# Fitting a minibinder to a helical protein surface

The surface covered by the binder lay across helices of a double-stranded DNA-binding domain protein from Candidatus Micrarchaeota, where leucines and alanines sat among polar and charged residues. The minibinder, 72 residues long, met it with two helices. All structures and binding effects described here were computed, and none was measured.

Target sequence: MSEEEELEQIKKKKLEAKKANEQLKATLRVALEEGAYNRIMNVAVANEELYLTAAKNVLVYYKRTGRKMNEVDLLSLLRAIKEQTETKTTITFHKK

Starting binder sequence: DEEEEEEEDFTEEERKKLAKAAKFAAKIIKMFMKSDGTDSEDAKEEGKAIFEIIMEAAIEEIRERRRKKKAQ

This is the structural model for those sequences.
Amino acid sequence: MSEEEELEQIKKKKLEAKKANEQLKATLRVALEEGAYNRIMNVAVANEELYLTAAKNVLVYYKRTGRKMNEVDLLSLLRAIKEQTETKTTITFHKK
Amino acid sequence: DEEEEEEEDFTEEERKKLAKAAKFAAKIIKMFMKSDGTDSEDAKEEGKAIFEIIMEAAIEEIRERRRKKKAQ
Repeated sequence: MSEEEELEQIKKKKLEAKKANEQLKATLRVALEEGAYNRIMNVAVANEELYLTAAKNVLVYYKRTGRKMNEVDLLSLLRAIKEQTETKTTITFHKK
Repeated sequence: DEEEEEEEDFTEEERKKLAKAAKFAAKIIKMFMKSDGTDSEDAKEEGKAIFEIIMEAAIEEIRERRRKKKAQ
């Protein structure tokens, strides 16, 4: 394998990841009310881990209920995820 | 009337969109499963549900495009 072939494989991997993310965004547009969609897109820019966790829960919720999640529900979900993540790290440190 | 093809003719472009959605659905599900670190029966059921939603969204996008065509 030459260095050029390694670079081409990296470019292909990046392109596929980008397209997979675009597909996920399109799916979220169907599963979210307009305000909620805008909110989660801002999350995607700021915090990828939070975004992926929230996106999974949005899709599961949509499948279970048949309803689009609105902005209020999404904010509650995001708050719950952040509290769960921060409880083990930030709150313990802060209490001291 | 065939249930799979009520319109009978997905265009070549629409068929490519559906195939792309299926390809990237597997990648999206892997991203979610890695995030959870779960590989149990529950993870498989969640993956199936997520796959179905991704495919339904792709079909809905096709239906929306067709509606816009018919409207104007």

Each variant was made from, and compared with, the best design so far. All changes were in the binder.

## 1. F24S and I50V

F24, in helix 1, touched target E16, K19, A20 and Q23, while I50, in helix 2, touched target K56. Placed in the starting design, F24S and I50V shifted predicted binding favorably, and both were kept. S24 retained target A20 and Q23, and V50 met target L59. The smaller side chains may have let the helices settle better.

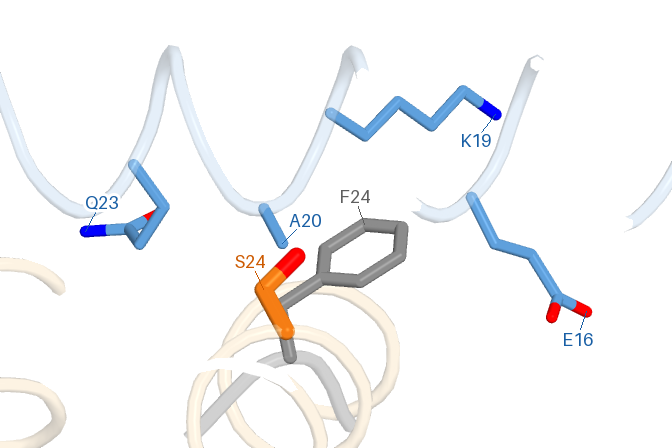
F24S beside target E16, K19, A20 and Q23, with the old side chain gray, the new one orange and target residues blue. Here and below, any dashes link polar atoms that lie close in one sampled model; the text goes by what most predictions agree on, which may be fewer bonds.

## 2. D36E and E46R

D36 and E46 formed salt bridges to target K56 from different helices. After D36E and E46R, modelled affinity was lower, and the pair was dropped. E36 kept its bridge, but R46 put a positive charge beside that lysine, making repulsion the likely cause.

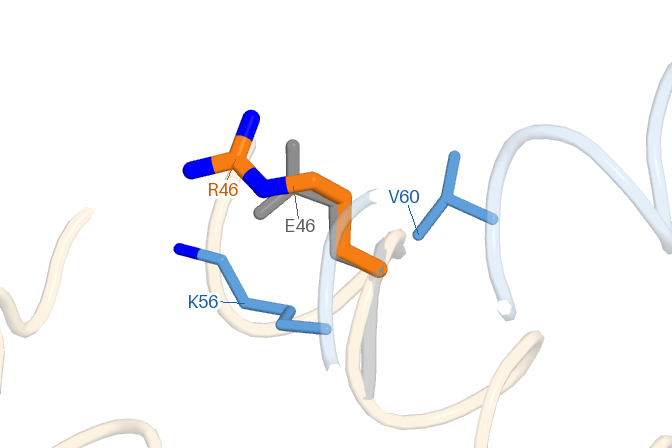
E46R beside target K56 and V60.

## 3. F32Y and I53L

F32, in helix 1, sat among target L24, L52, A55, K56 and L59; I53, in helix 2, touched target Y62 and K63. F32Y with I53L made predicted binding far weaker and was rejected. The binder could not be placed reliably, so no contacts explained the loss, although a hydroxyl might have suited the largely nonpolar pocket poorly.

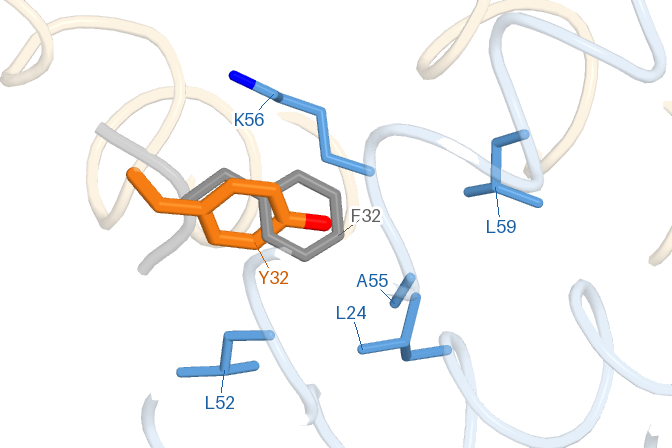
F32Y with target L24, L52, A55, K56 and L59.

## 4. A21V and K27I

In helix 1, A21 grazed target Q23, and K27 lay against target A17 and A20. The A21V and K27I variant was predicted to be a better binder and became the best design so far. V21 rested on target Q23, and I27 on target E16 and A20. Branched nonpolar side chains probably covered this stretch more snugly.

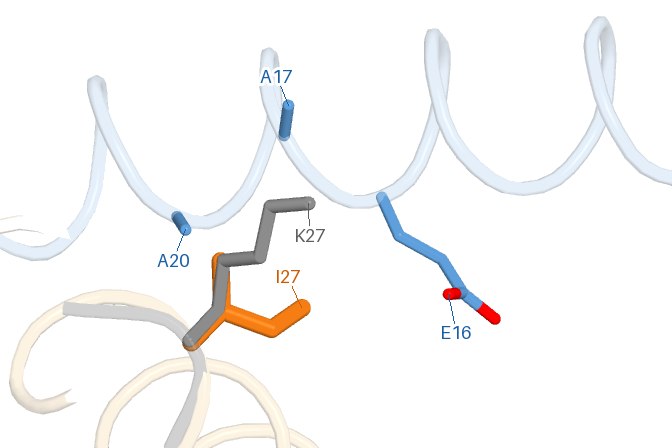
K27I beside target E16, A17 and A20.

## 5. V50Y and I53M

V50 touched target L59, and I53 spanned target L59, Y62 and K63. Incorporating V50Y and I53M reduced computed affinity, so neither was kept. Y50 leaned on target K56, while M53 exchanged target Y62 for V60. Binder E46 lost its salt bridge to target K56, perhaps crowded out by the tyrosine.

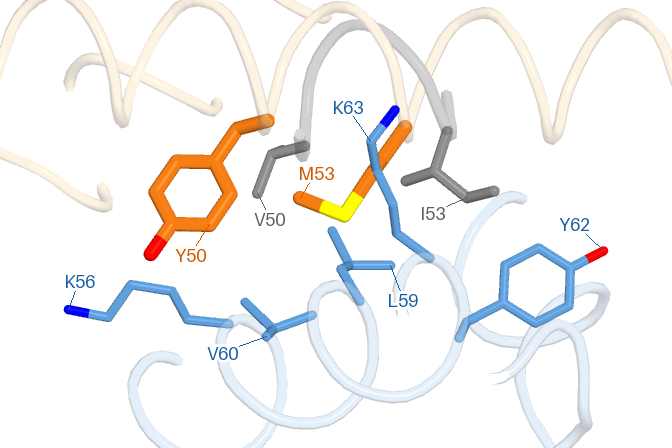
V50Y and I53M with target K56, L59, V60, Y62 and K63.

## 6. K23Q and F32Y

K23 formed a salt bridge with target E16, and F32 occupied the leucine-lined pocket. Introduced together, K23Q and F32Y shifted predicted binding unfavorably and were discarded. Q23 made no lasting contact. Y32 hydrogen-bonded to the backbone of target L52 and K56 but lost target L24, A55 and L59. The new bonds apparently could not repay the lost packing and charge pairing.

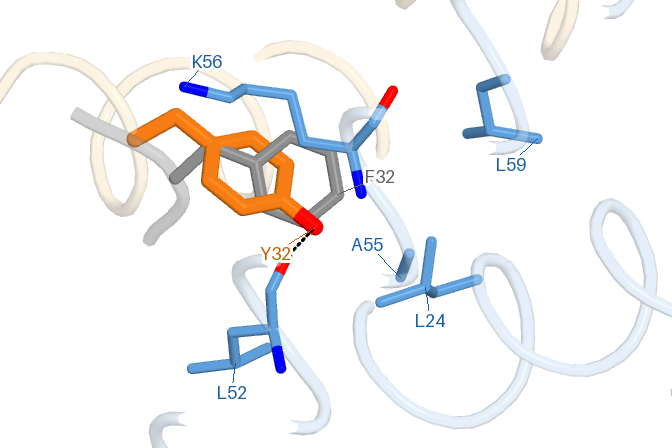
F32Y among target L24, L52, A55, K56 and L59.

## 7. V21S and I54T

V21 and I54 met target Q23 from different helices, and I54 also touched target T27. After V21S and I54T, predicted affinity was much lower, and both were rejected. No dependable bound arrangement emerged to explain why; small polar side chains may have removed useful nonpolar cover.

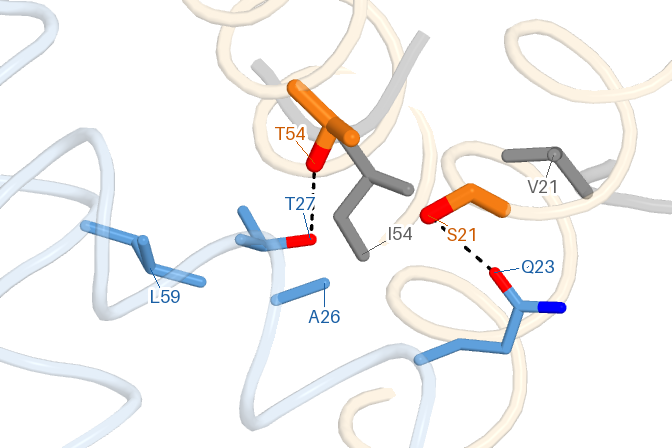
V21S and I54T with target Q23, A26, T27 and L59.

## 8. F32S and I53V

F32 filled the pocket, while I53 lay against target L59, Y62 and K63. F32S with I53V made modelled binding weaker and was set aside. S32 touched only target L52, V53 lost target L59, and the binder shifted, taking its S24 away from target A20 and Q23. The loss of nonpolar bulk plausibly unseated it.

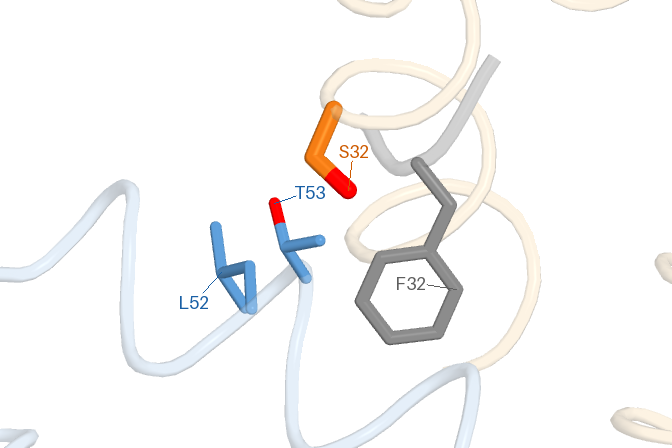
F32S near target L52 and T53, with the old binder laid onto the new pose.

## 9. V21R and S24G

V21 touched target Q23, and S24 touched target A20 and Q23. The V21R and S24G variant was a far worse binder in the prediction and went no further. R21 reached target K19 and Q23, while G24 only brushed target A20. The binder moved, and its I27 lost target E16 and A20. Glycine may have loosened helix 1, or the long arginine may have displaced it.

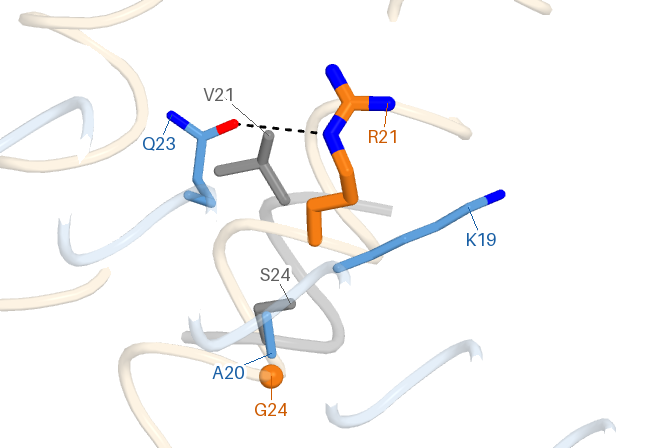
V21R and S24G near target K19, A20 and Q23, with the old binder superimposed on the new pose.

## 10. I53L and I54W

I53 contacted target L59, Y62 and K63, and its neighbor I54 contacted target Q23 and T27. Incorporating I53L and I54W reduced expected affinity, so the isoleucines stayed. L53 added target T27; W54 added target L24 and L59 and a hydrogen bond to T27. However, binder V21, S24 and I28 all lost target Q23, suggesting that the bulky ring gained contacts at the expense of helix 1.

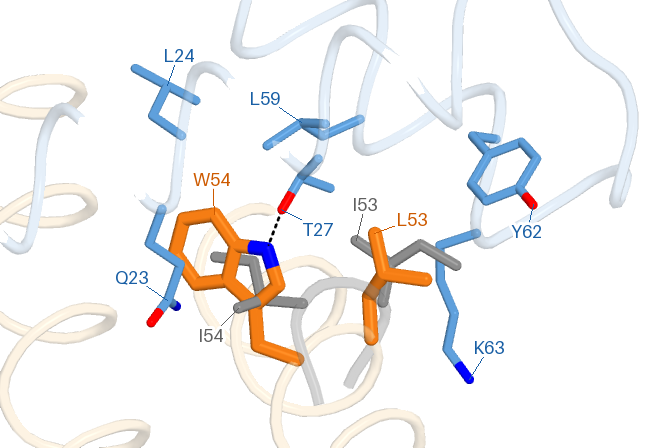
I53L and I54W with target Q23, L24, T27, L59, Y62 and K63.

## 11. F32L and E46L

F32 sat in the pocket, and E46 touched target V60 and paired with target K56. In the best design so far, F32L and E46L shifted computed binding unfavorably and were not retained. L32 kept only target L52 and K56, and L46 touched that lysine without a salt bridge. Poorer filling, the missing charge or both could have been responsible.

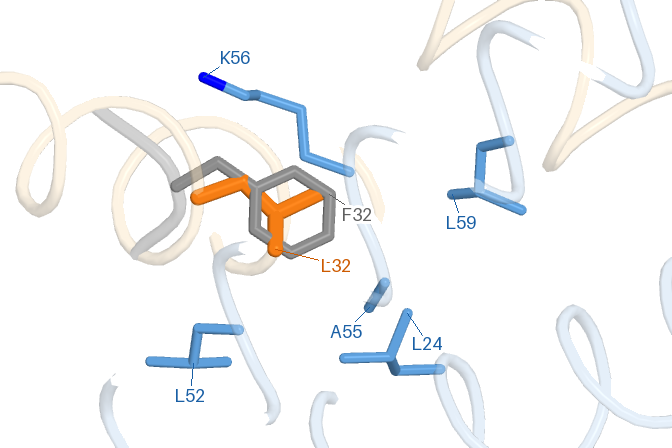
F32L among target L24, L52, A55, K56 and L59.

## 12. S35V and A57V

S35, in helix 1, touched target L52 and hydrogen-bonded to target T53; A57, in helix 2, touched target V30. After S35V and A57V, predicted affinity was higher, and both were carried forward. V35 lay against target E49 and L52, V57 covered target T27 and V30, and binder M31 gained contact with target L52. Broader packing seemingly outweighed the lost hydrogen bond.

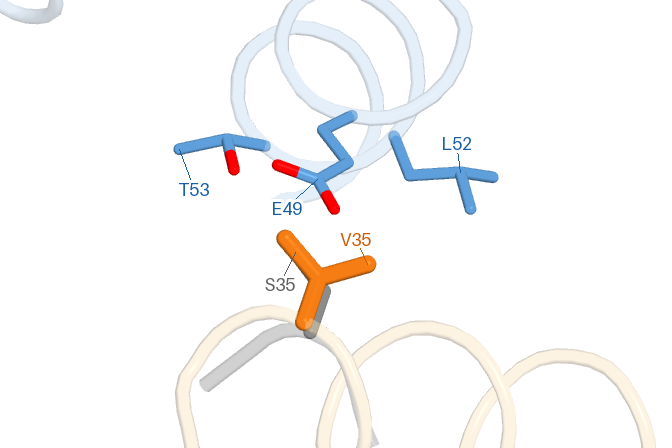
S35V beside target E49, L52 and T53.

## 13. D36E and I53L

D36 lay against target K56 in a salt bridge, and I53 touched target L59, Y62 and K63. D36E with I53L made predicted binding about the same, so neither was adopted. E36 preserved the bridge, and L53 kept the old contacts while adding target T27. This tolerance suggested that their partner changes drove the losses in variants 2, 3 and 10.

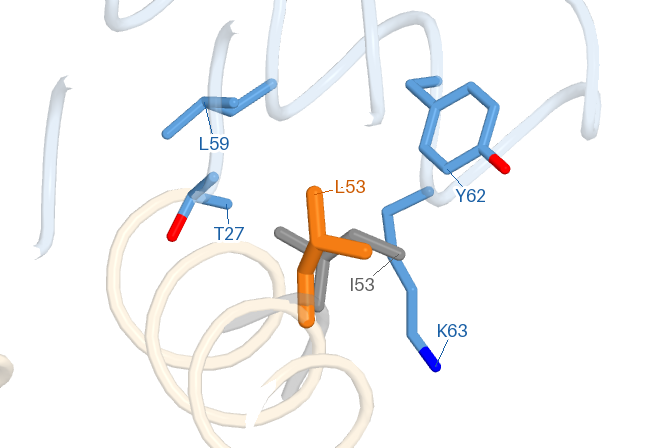
I53L beside target T27, L59, Y62 and K63.

## 14. S24P and E56D

S24 touched target A20 and Q23, and E56, in helix 2, formed a salt bridge with target K63. The S24P and E56D variant was modelled as a much worse binder and was dropped. Both new residues kept these contacts, leaving the loss unexplained. Proline, which lacks the backbone hydrogen needed for helical bonding, may have strained helix 1.

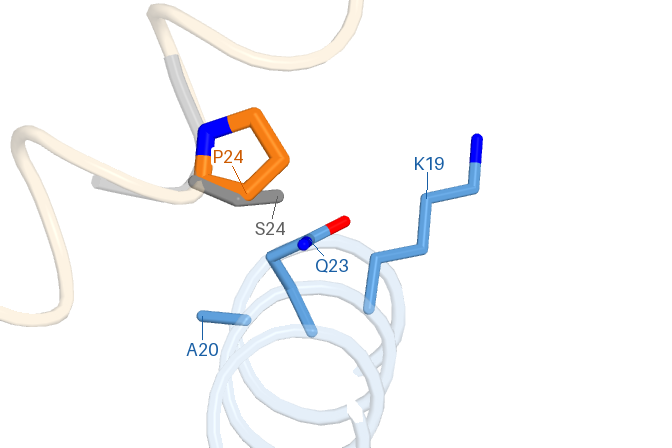
S24P beside target K19, A20 and Q23.

## 15. I28V and V50Q

I28, in helix 1, rested on target A20, Q23 and L24, and V50 on target L59. Incorporating I28V and V50Q reduced predicted affinity, and neither was kept. V28 lost target Q23, and Q50 only skimmed target K56 and L59. Shortening one side chain and making the other polar probably loosened the central packing.

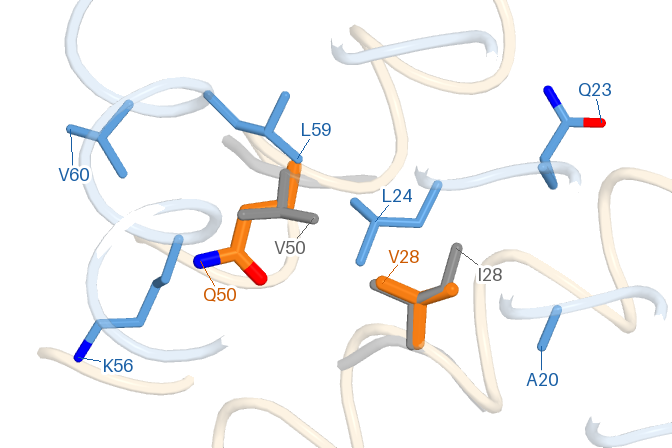
I28V and V50Q with target A20, Q23, L24, K56, L59 and V60.

## 16. F32M and K70A

F32 occupied the pocket, whereas K70, late in helix 2, had no persistent target contact. Placed together, F32M and K70A left predicted binding about where it was and were not adopted. M32 touched target L24, A55 and K56, and A70 remained unengaged. Unlike tyrosine, serine and leucine, methionine retained target L24 and A55, which may explain its tolerance.

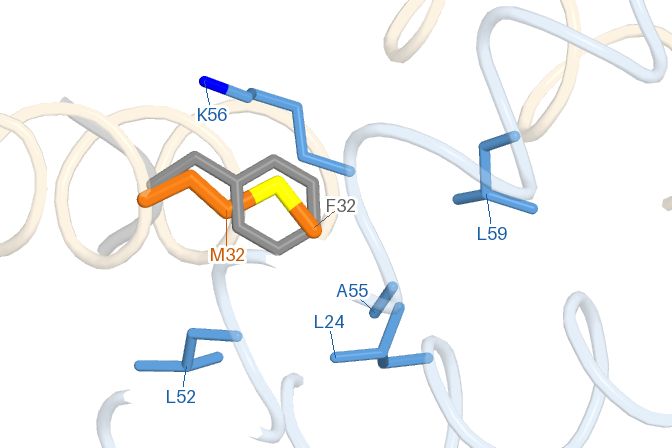
F32M among target L24, L52, A55, K56 and L59.

## The resulting design

Variant 12 was the best overall, carrying A21V, F24S, K27I, S35V, I50V and A57V. It was predicted to bind far better than the starting design, with a confidently modelled interface.

Final binder sequence: DEEEEEEEDFTEEERKKLAKVAKSAAIIIKMFMKVDGTDSEDAKEEGKAVFEIIMEVAIEEIRERRRKKKAQ

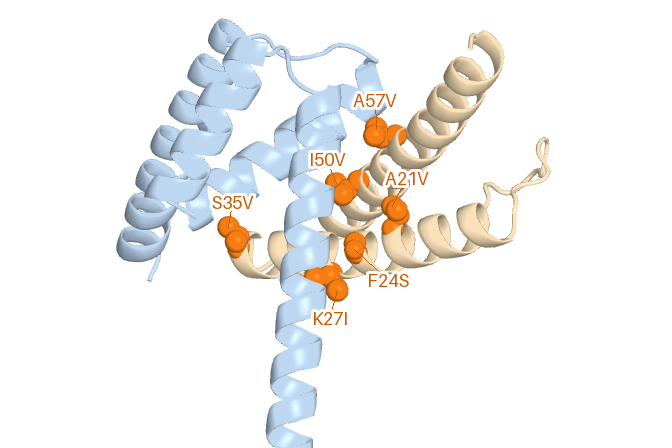
The final complex, with the target pale blue, the binder pale orange and side chains that differ from the start as orange spheres.

## What this target wants from a binder

Because changes came in pairs, preferences at single positions remained inferences. The predictions favored a nonpolar center of binder I28, F32, V50, I53 and I54, covering the region around target L24, T27 and L59. Methionine appeared acceptable at binder position 32, and leucine at 53. Around this center, they favored branched nonpolar residues at binder positions 21, 27, 35 and 57, with a small serine at 24. The favored design also kept complementary charges: binder D36 and E46 at target K56, binder E52 and E56 at target K63, and binder K23 at target E16.

On the binder, the predictions disfavored variants with tyrosine, serine or leucine at 32, large rings or polar residues at 50 and 54, a shorter side chain at 28, serine or arginine at 21, glycine or proline at 24, or loss of the acid at 46. Extra contacts or hydrogen bonds brought no predicted gain when they came at the cost of the central packing.